# Side-chain changes in a minibinder against a bacterial cupin domain

A phenylalanine sits on one strand of this bacterial cupin type-2 domain-containing protein, among valines and leucines and with an arginine nearby. An 86-residue helical minibinder was modelled against this surface. Every structure and outcome below came from computation, and no affinity was measured.

Target sequence: MPNRIDRDLEVELHDVFHVQQVTRDTPIEEAVGADLVTMESGQSSQTHRHNFSETVLFFLGGEATVFINDAPHAVSAGDRILIHKAEYHSVATSAVSGCSFLSVQTPPILSKATGFRDLEWREGGSAARD

Starting binder: SETAAERIMRSMGFNEEGAKENLREAAEFMLELAEAYLRRMREEAKEEGEDEEEFREKMERFRKGLREFMELIEEFLETIRRLQEQ

Computed backbone of the complex, before any changes:
């Protein structure tokens, strides 16, 4: 079986993110983690960080605010935003628009080889509320 | 039945020009990451004295996976183009 890419990727709900893991179970999964993510309108993700991974969000549709260390960054389709290692971040949508983006992380936050998941929540924090 | 993600994408997702540009940029970015990863793997293999044939096989599998991923991205872009022709 040289090529197994499941084009009908299951949508998983993580916090408020509807996630499809595009690179999972592909030969490149250890080099690049890429997820297609959508959010409904009027939502705010929990604040979290990745301590070993750089993240770039490539916005595909709608509008959002990305908070990085509590600083707001307005984004919409066509925008890209870099989130450095260890930066706390969250994503919020207004009541009138959801959003969608491709999240590219290097290294991937989940290592199948070690089982390690590079994900750290900030307790009690939602940047969108402030 | 329709998933929440499908409903969300249907209700908002019409900046196809921005989406196409960002998919192209993401593909280029992922290529750069893959090349950096390959260089690091080669350096680590040399330091550990890894068998050259075994390393070559790892490299071949990785490059094949990268080609398959790029084909997937191209199919996605073609799907967007076909929707625009309607």
């Amino acid at each position: 079986m040289p090529n197994r890419i499941d084009r009908d990727l299951e949508v998983e709900l993580h916090d408020v993110f509807h996630v499809q893991q595009v690179t999972r179970d592909t030969p490149i999964e250890e080099a690049v983690g890429a997820d297609l993510v959508t959010m409904e309108s009027g939502q705010s993700s929990q604040t979290h960080r990745h301590n070993f991974s750089e993240t770039v969000l490539f916005f595909l549709g709608g509008e959002a605010t990305v908070f990085i260390n509590d600083a707001p960054h307005a984004v919409s389709a066509g925008d890209r935003i870099l989130i450095h290692k260890a930066e706390y971040h969250s994503v919020a949508t207004s009541a009138v628009s959801g959003c969608s983006f491709l999240s590219v992380q290097t290294p991937p936050i989940l290592s199948k080889a070690t089982g390690f998941r590079d994900l750290e929540w900030r307790e009690g924090g939602s940047a969108a509320r402030d | 039945s329709e998933t929440a993600a499908e409903r969300i994408m249907r209700s908002m997702g019409f900046n196809e020009e921005g989406a196409k540009e960002n998919l192209r940029e993401a593909a280029e970015f992922m290529l750069e990451l893959a090349e950096a990863y390959l260089r690091r793997m080669r350096e680590e293999a040399k330091e550990e004295g890894e068998d050259e044939e075994e390393f070559r096989e790892k490299m071949e599998r990785f490059r094949k996976g990268l080609r398959e991923f790029m084909e997937l991205i191209e199919e996605f872009l073609e799907t967007i183009r076909r929707l625009q022709e309607q």

In the starting model, the binder's second helix lay across the target's strands around that residue, Phe58. The first helix reached target Thr38 and Glu40, and the third met target Ile28 and Ala31. Each variant was made from the baseline, meaning the best design up to that point, and compared with it.

## G18D and A26E

The G18D/A26E variant was predicted to bind far less tightly than the baseline. Binder Ala26 had rested against target Phe58, while binder Gly18 had grazed target Gly78. The variant could not be placed reliably. A plausible cause was the long, charged glutamate pressed against an aromatic ring, though the aspartate may have contributed.

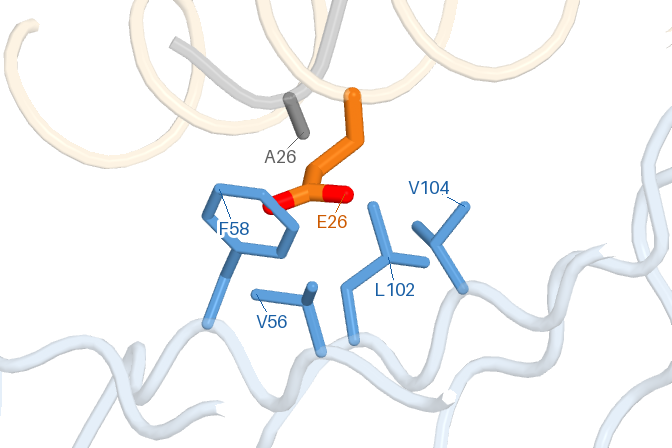
A26E laid onto the earlier pose near target Val56, Phe58, Leu102 and Val104, with the old side chain gray, the new one orange and target residues blue. Only one of the repeated predictions is pictured each time, with dashes for its possible hydrogen bonds; a bond that most other predictions lack is treated as absent in the text.

## L23M, F29L, L33R and R61H

With L23M, F29L, L33R and R61H, the expected affinity fell sharply, and no dependable pose emerged. Binder Leu23 had touched target Leu60, binder Phe29 had covered target Val56, Phe58 and Val104, and binder Arg61 had skimmed target Pro27. Binder Leu33 had met target Val32 and Thr106, so putting a charge there seemed the likeliest problem, although it was not tested alone.

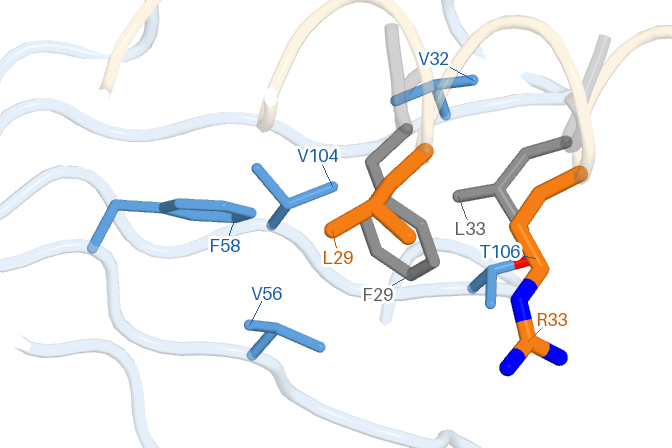
L33R and F29L laid onto the earlier pose beside target Val32, Val56, Phe58, Val104 and Thr106.

## M30L and L66A

The M30L/L66A variant bound worse in the prediction. Binder Met30 had reached target Val32, Ala34 and Val104, and binder Leu66 had brushed target Ile28. The new placement was uncertain. Leucine's branching may have fitted poorly, or shortening position 66 may have weakened the binder's own helix packing.

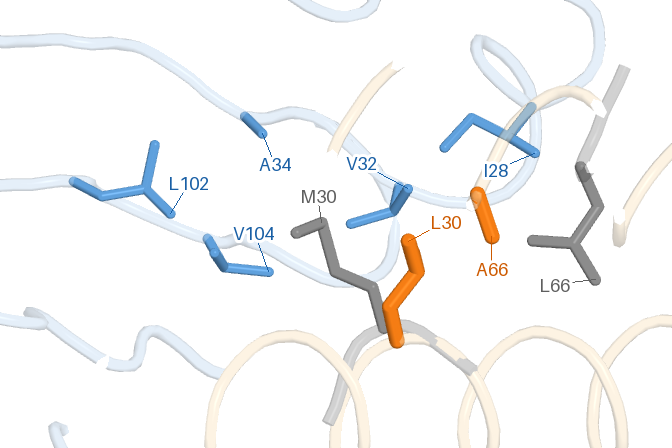
M30L and L66A near target Ile28, Val32, Ala34, Leu102 and Val104.

## A19K, F29K, L33F and R61K

For the binder carrying A19K, F29K, L33F and R61K, modelled association was strongly disfavored, with no trustworthy pose. Lysines replaced binder Ala19, beside target Leu60, and binder Phe29, on the patch around target Phe58. Burying charges without partners is costly, which could explain the loss. The bulkier binder Phe33 may have added crowding.

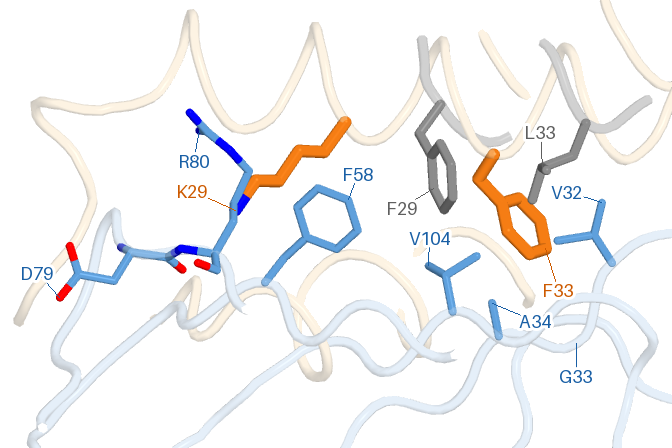
F29K and L33F laid onto the earlier pose, with target Val32, Ala34, Phe58, Arg80 and Val104 among the residues drawn.

## L23I, A26G, K64V and E68K

The L23I/A26G/K64V/E68K variant was expected to bind much less tightly. Its position on the target remained unresolved. Glycine removed the methyl group that binder Ala26 had set against target Phe58, and it also tends to destabilize helices. However, the other changes altered contacts with target Leu60 and Asn3, so the cause stayed open.

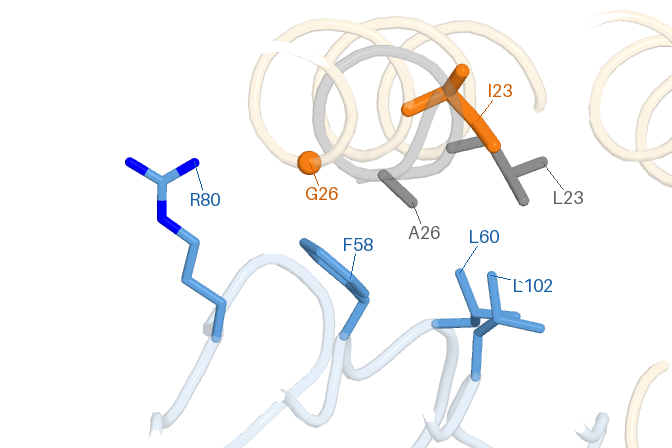
A26G and L23I near target Phe58, Leu60, Arg80 and Leu102.

## N22Y, A26L and F29Y

With N22Y, A26L and F29Y, predicted affinity dropped steeply, and the complex could not be modelled with confidence. All three binder positions had bordered target Phe58, and all three grew. Binder Asn22 had also hydrogen-bonded to the backbone of target Phe59 and Asp79. Crowding and the loss of that amide were both reasonable explanations.

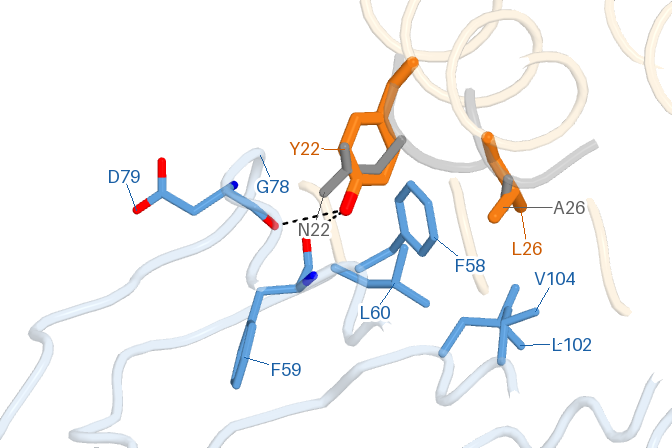
N22Y and A26L near target Phe58, Phe59, Leu60, Gly78 and Asp79.

## A4V, M30V and L72E

The A4V/M30V/L72E variant bound better in the model and became the baseline. Binder position 72 traded a hydrophobic contact with target Ile5 for a salt bridge to target Arg7 and contact with target Val22. Binder Val30 kept target Val32 and Val104 but gave up Ala34, which binder Phe69 now reached. Binder Val4 lightly met target His18 and Glu40. The charge pairing may have helped, but no change was isolated.

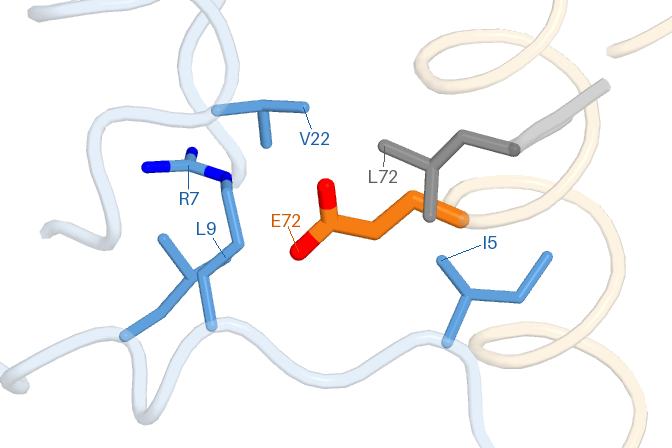
L72E near target Ile5, Arg7, Leu9 and Val22.

## G13P, K46A and R61E

For the binder carrying G13P, K46A and R61E, computed association was favored over the baseline, and all three were kept. Binder Pro13 retained glycine's backbone hydrogen bond with target Gly62 and added packing against target Gly62 and Ser97. Its ring may also have stiffened the loop. Binder Glu61 touched target Met1, where the arginine had skimmed target Pro27, and position 46 made no lasting contact.

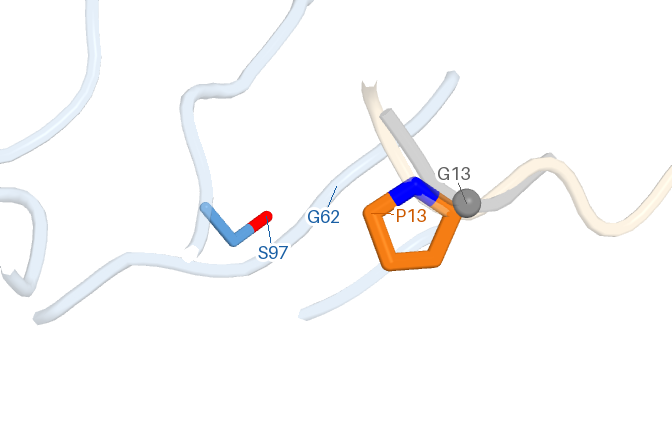
G13P beside target Gly62 and Ser97.

## N22W, L23W, F29W and E75V

The N22W/L23W/F29W/E75V variant was predicted to bind far less tightly, and no credible pose was found. The tryptophans probably overfilled the space over target Phe58 and Leu60. The changes also removed the hydrogen-bonding amide of binder Asn22, which by now engaged target Arg80 too, and the salt bridge from binder Glu75 to target Arg4.

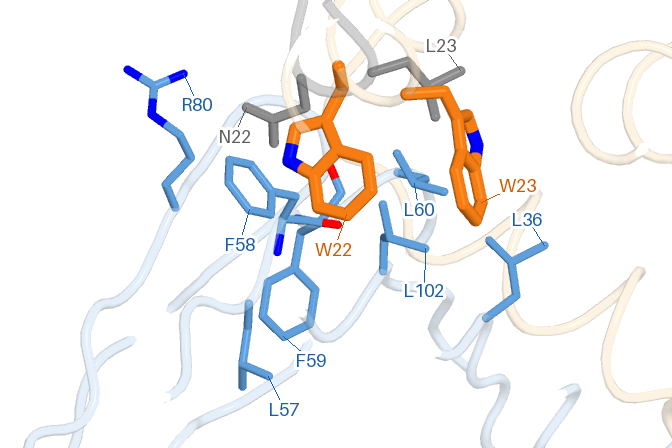
N22W and L23W laid onto the earlier pose, with target Phe58, Phe59, Leu60 and Arg80 among the residues drawn.

## A5I, I8V, F62Y and K64Q

With A5I, I8V, F62Y and K64Q, expected affinity rose greatly, giving a new baseline. Binder Ala5 had only grazed target Val11 and Thr38, whereas isoleucine lay against both and reached target His18 and Gln20. Binder Val8 kept target Glu40 and exchanged Met39 for Thr38 and Gly98. Binder Tyr62 preserved the contacts with target Ile28 and Ala31, while binder Gln64 let go of target Asn3. A better-fitting first helix was the likeliest explanation, though the changes came together.

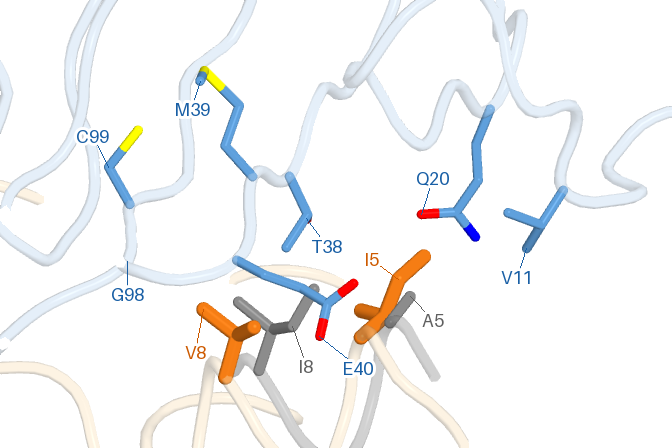
I8V and A5I near target Val11, Gln20, Thr38, Met39, Glu40 and Gly98.

## L23V, R56Q and M59L

The L23V/R56Q/M59L variant bound about as well in the prediction and was not kept. Shortening binder Leu23 left only a faint contact with target Leu60, suggesting that the full side chain was dispensable. Binder positions 56 and 59 stayed off the interface.

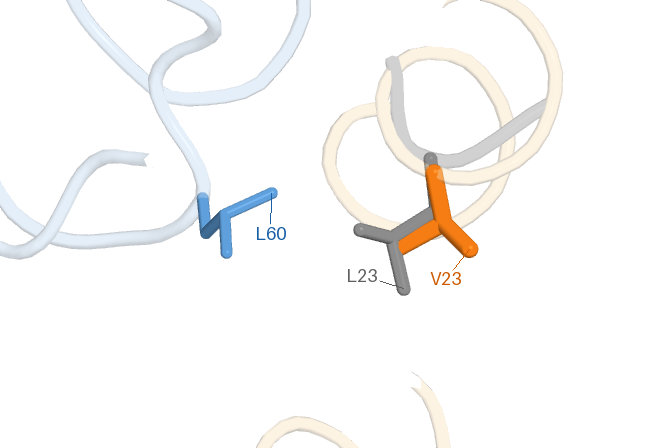
L23V beside target Leu60.

## K20R and G65A

For the binder carrying K20R and G65A, modelled association was favored, and both were carried forward. Binder position 20 had no stable target contact either way. Binder Ala65 lightly touched target Thr26 as well as Pro27 and Ile28, and binder Ala34 gained target Ile28, but other packing against target Leu60 and Val22 was lost. These contacts did not clearly explain the gain. Alanine may have steadied the third helix.

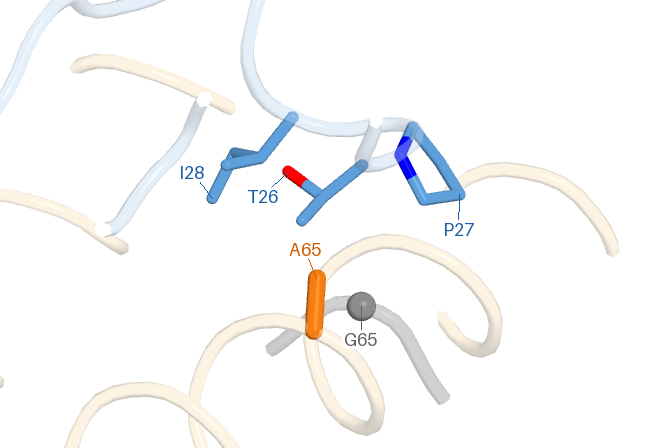
G65A near target Thr26, Pro27 and Ile28.

## P13L and Y62M

The P13L/Y62M variant was expected to bind much less tightly than the baseline. Binder Leu13 lost the backbone hydrogen bond with target Gly62. Binder Tyr62 had by then been lying against target Pro27 and Ile28 and hydrogen-bonding to target Glu30, and methionine kept only Ile28. The pose shifted, pulling binder Ile5 off target Val11 and His18. Either lost anchor could have been responsible.

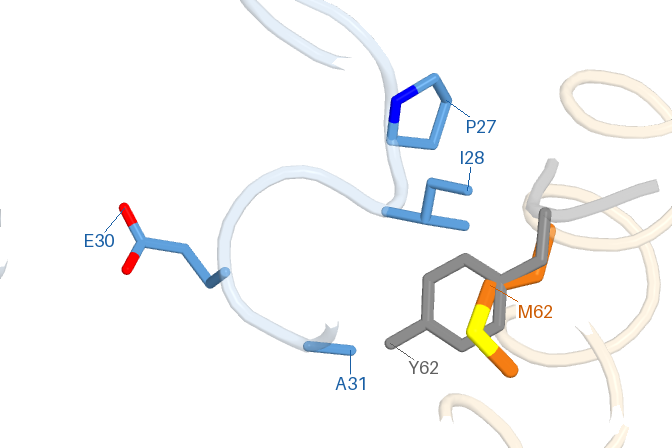
Y62M near target Pro27, Ile28, Glu30 and Ala31.

## L33A and F76Y

With L33A and F76Y, predicted affinity held steady, and the baseline stood. Binder Ala33 lost target Val32 but kept Thr106. Binder Tyr76 retained target Leu36 and Ser100, reached Leu60 and hydrogen-bonded to Thr38. Either both changes were minor, or a gain offset a loss.

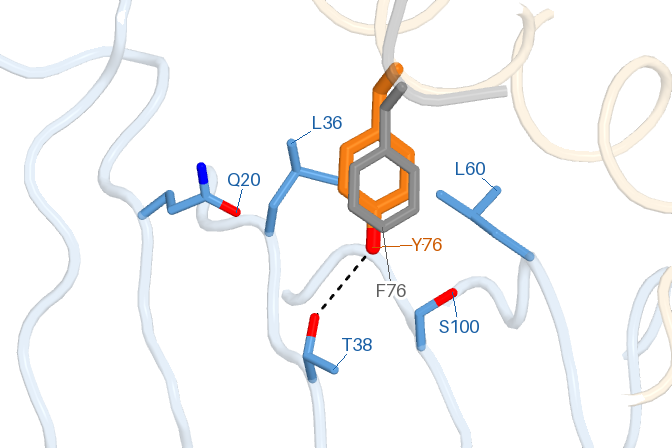
F76Y near target Gln20, Leu36, Thr38, Leu60 and Ser100.

## P13T, F29L, V30M and F76Y

The P13T/F29L/V30M/F76Y variant bound about as well in the model and was set aside. Binder Thr13 kept the backbone bond to target Gly62, so proline was not required for it. Binder Leu29 lost target Val104 but held Val56 and Phe58, and binder Met30 regained target Ala34. This time binder Tyr76 hydrogen-bonded to target Ser100, again without a net benefit.

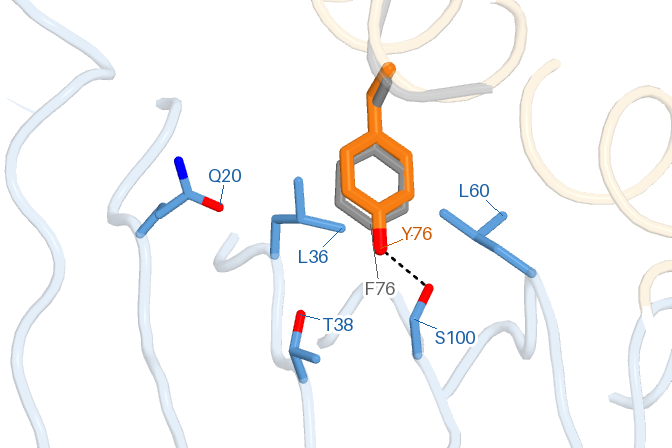
F76Y with target Gln20, Leu36, Thr38, Leu60 and Ser100 around it.

## N15D, K58T and I73M

For the binder carrying N15D, K58T and I73M, computed association was on par with the baseline, which was retained. Binder Thr58 gave up the lysine's salt bridge to target Glu30, while binder Glu25 formed one with target Arg80. Binder Met73 kept target Leu36 and swapped Leu102 for Val22. Binder position 15 still only brushed target Ala77. The exchanges may have balanced out.

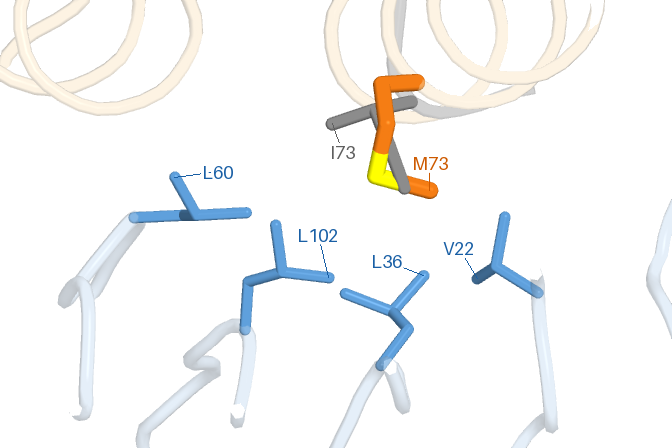
I73M near target Val22, Leu36, Leu60 and Leu102.

## N15D, G18A and F29L

The N15D/G18A/F29L variant was predicted to bind as well as the baseline and did not replace it. Binder Asp15 left target Ala77, and binder Ala18 kept glycine's light contacts with target Ala77 and Gly78. Binder Leu29 again held target Val56 and Phe58 without Val104. Leucine thus seemed adequate here, making F29L an unlikely sole cause of the earlier loss alongside L33R.

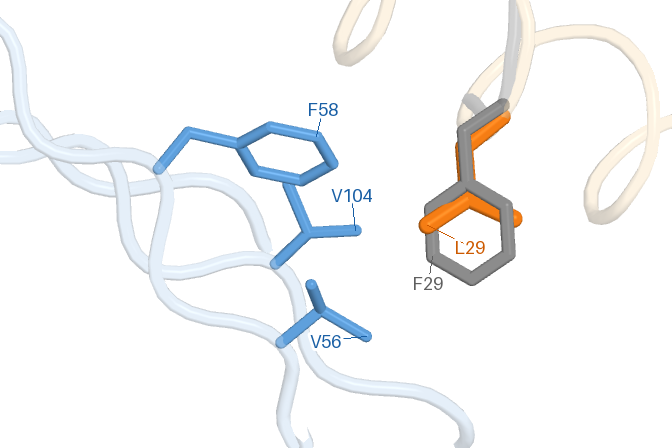
F29L near target Val56, Phe58 and Val104.

## V30I, I73M and T79E

With V30I, I73M and T79E, expected affinity was essentially unchanged, and none was adopted. Binder Ile30 added target Ile28 to Val32 and Val104, binder Met73 kept target Leu36 and Leu102, and binder position 79 stayed clear of the target. Both contacting positions appeared to accept similar hydrophobic side chains.

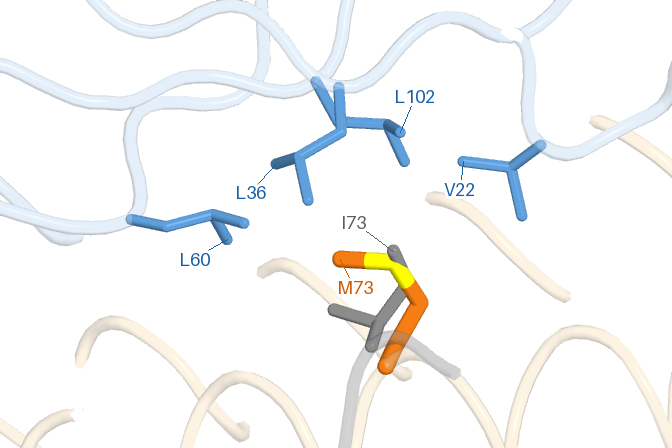
I73M with target Val22, Leu36, Leu60 and Leu102 around it.

## What the predictions favored

The best design was the baseline reached with K20R and G65A. It also carried A4V, A5I, I8V, G13P, M30V, K46A, R61E, F62Y, K64Q and L72E. Its interface was modelled with confidence, and it was predicted to bind far better than the start.

Final binder: SETVIERVMRSMPFNEEGARENLREAAEFVLELAEAYLRRMREEAAEEGEDEEEFREKMEEYRQALREFMEEIEEFLETIRRLQEQ

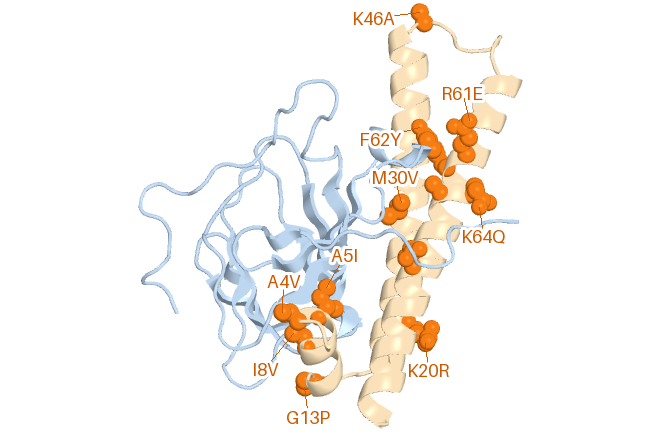
The final complex, with the target pale blue, the binder pale orange and side chains that differ from the start shown as orange spheres.

Around target Phe58, the predictions favored a close fit from the second helix: Asn22 bonding to the target backbone, a small Ala26, and phenylalanine or leucine at 29. Binder position 30 accepted valine, isoleucine or methionine against target Val32 and Val104.

On the first helix, they favored Ile5 and Val8 around target Thr38, followed by a loop that kept its backbone bond to target Gly62. On the third, they favored an aromatic residue at 62 against target Ile28, and hydrophobic side chains at 69, 73 and 76 over target Leu36 and Leu102. Glutamate at binder position 72 suited the edge near target Arg7, although its salt bridge did not persist in the final model.

The changes to avoid were charges at binder positions 19, 26, 29 and 33, large rings at 22 and 23, any replacement tried for Ala26, and giving up the anchors at 13 and 62 together. Each appeared only in combination with other changes, so these warnings remain inferences from predicted losses.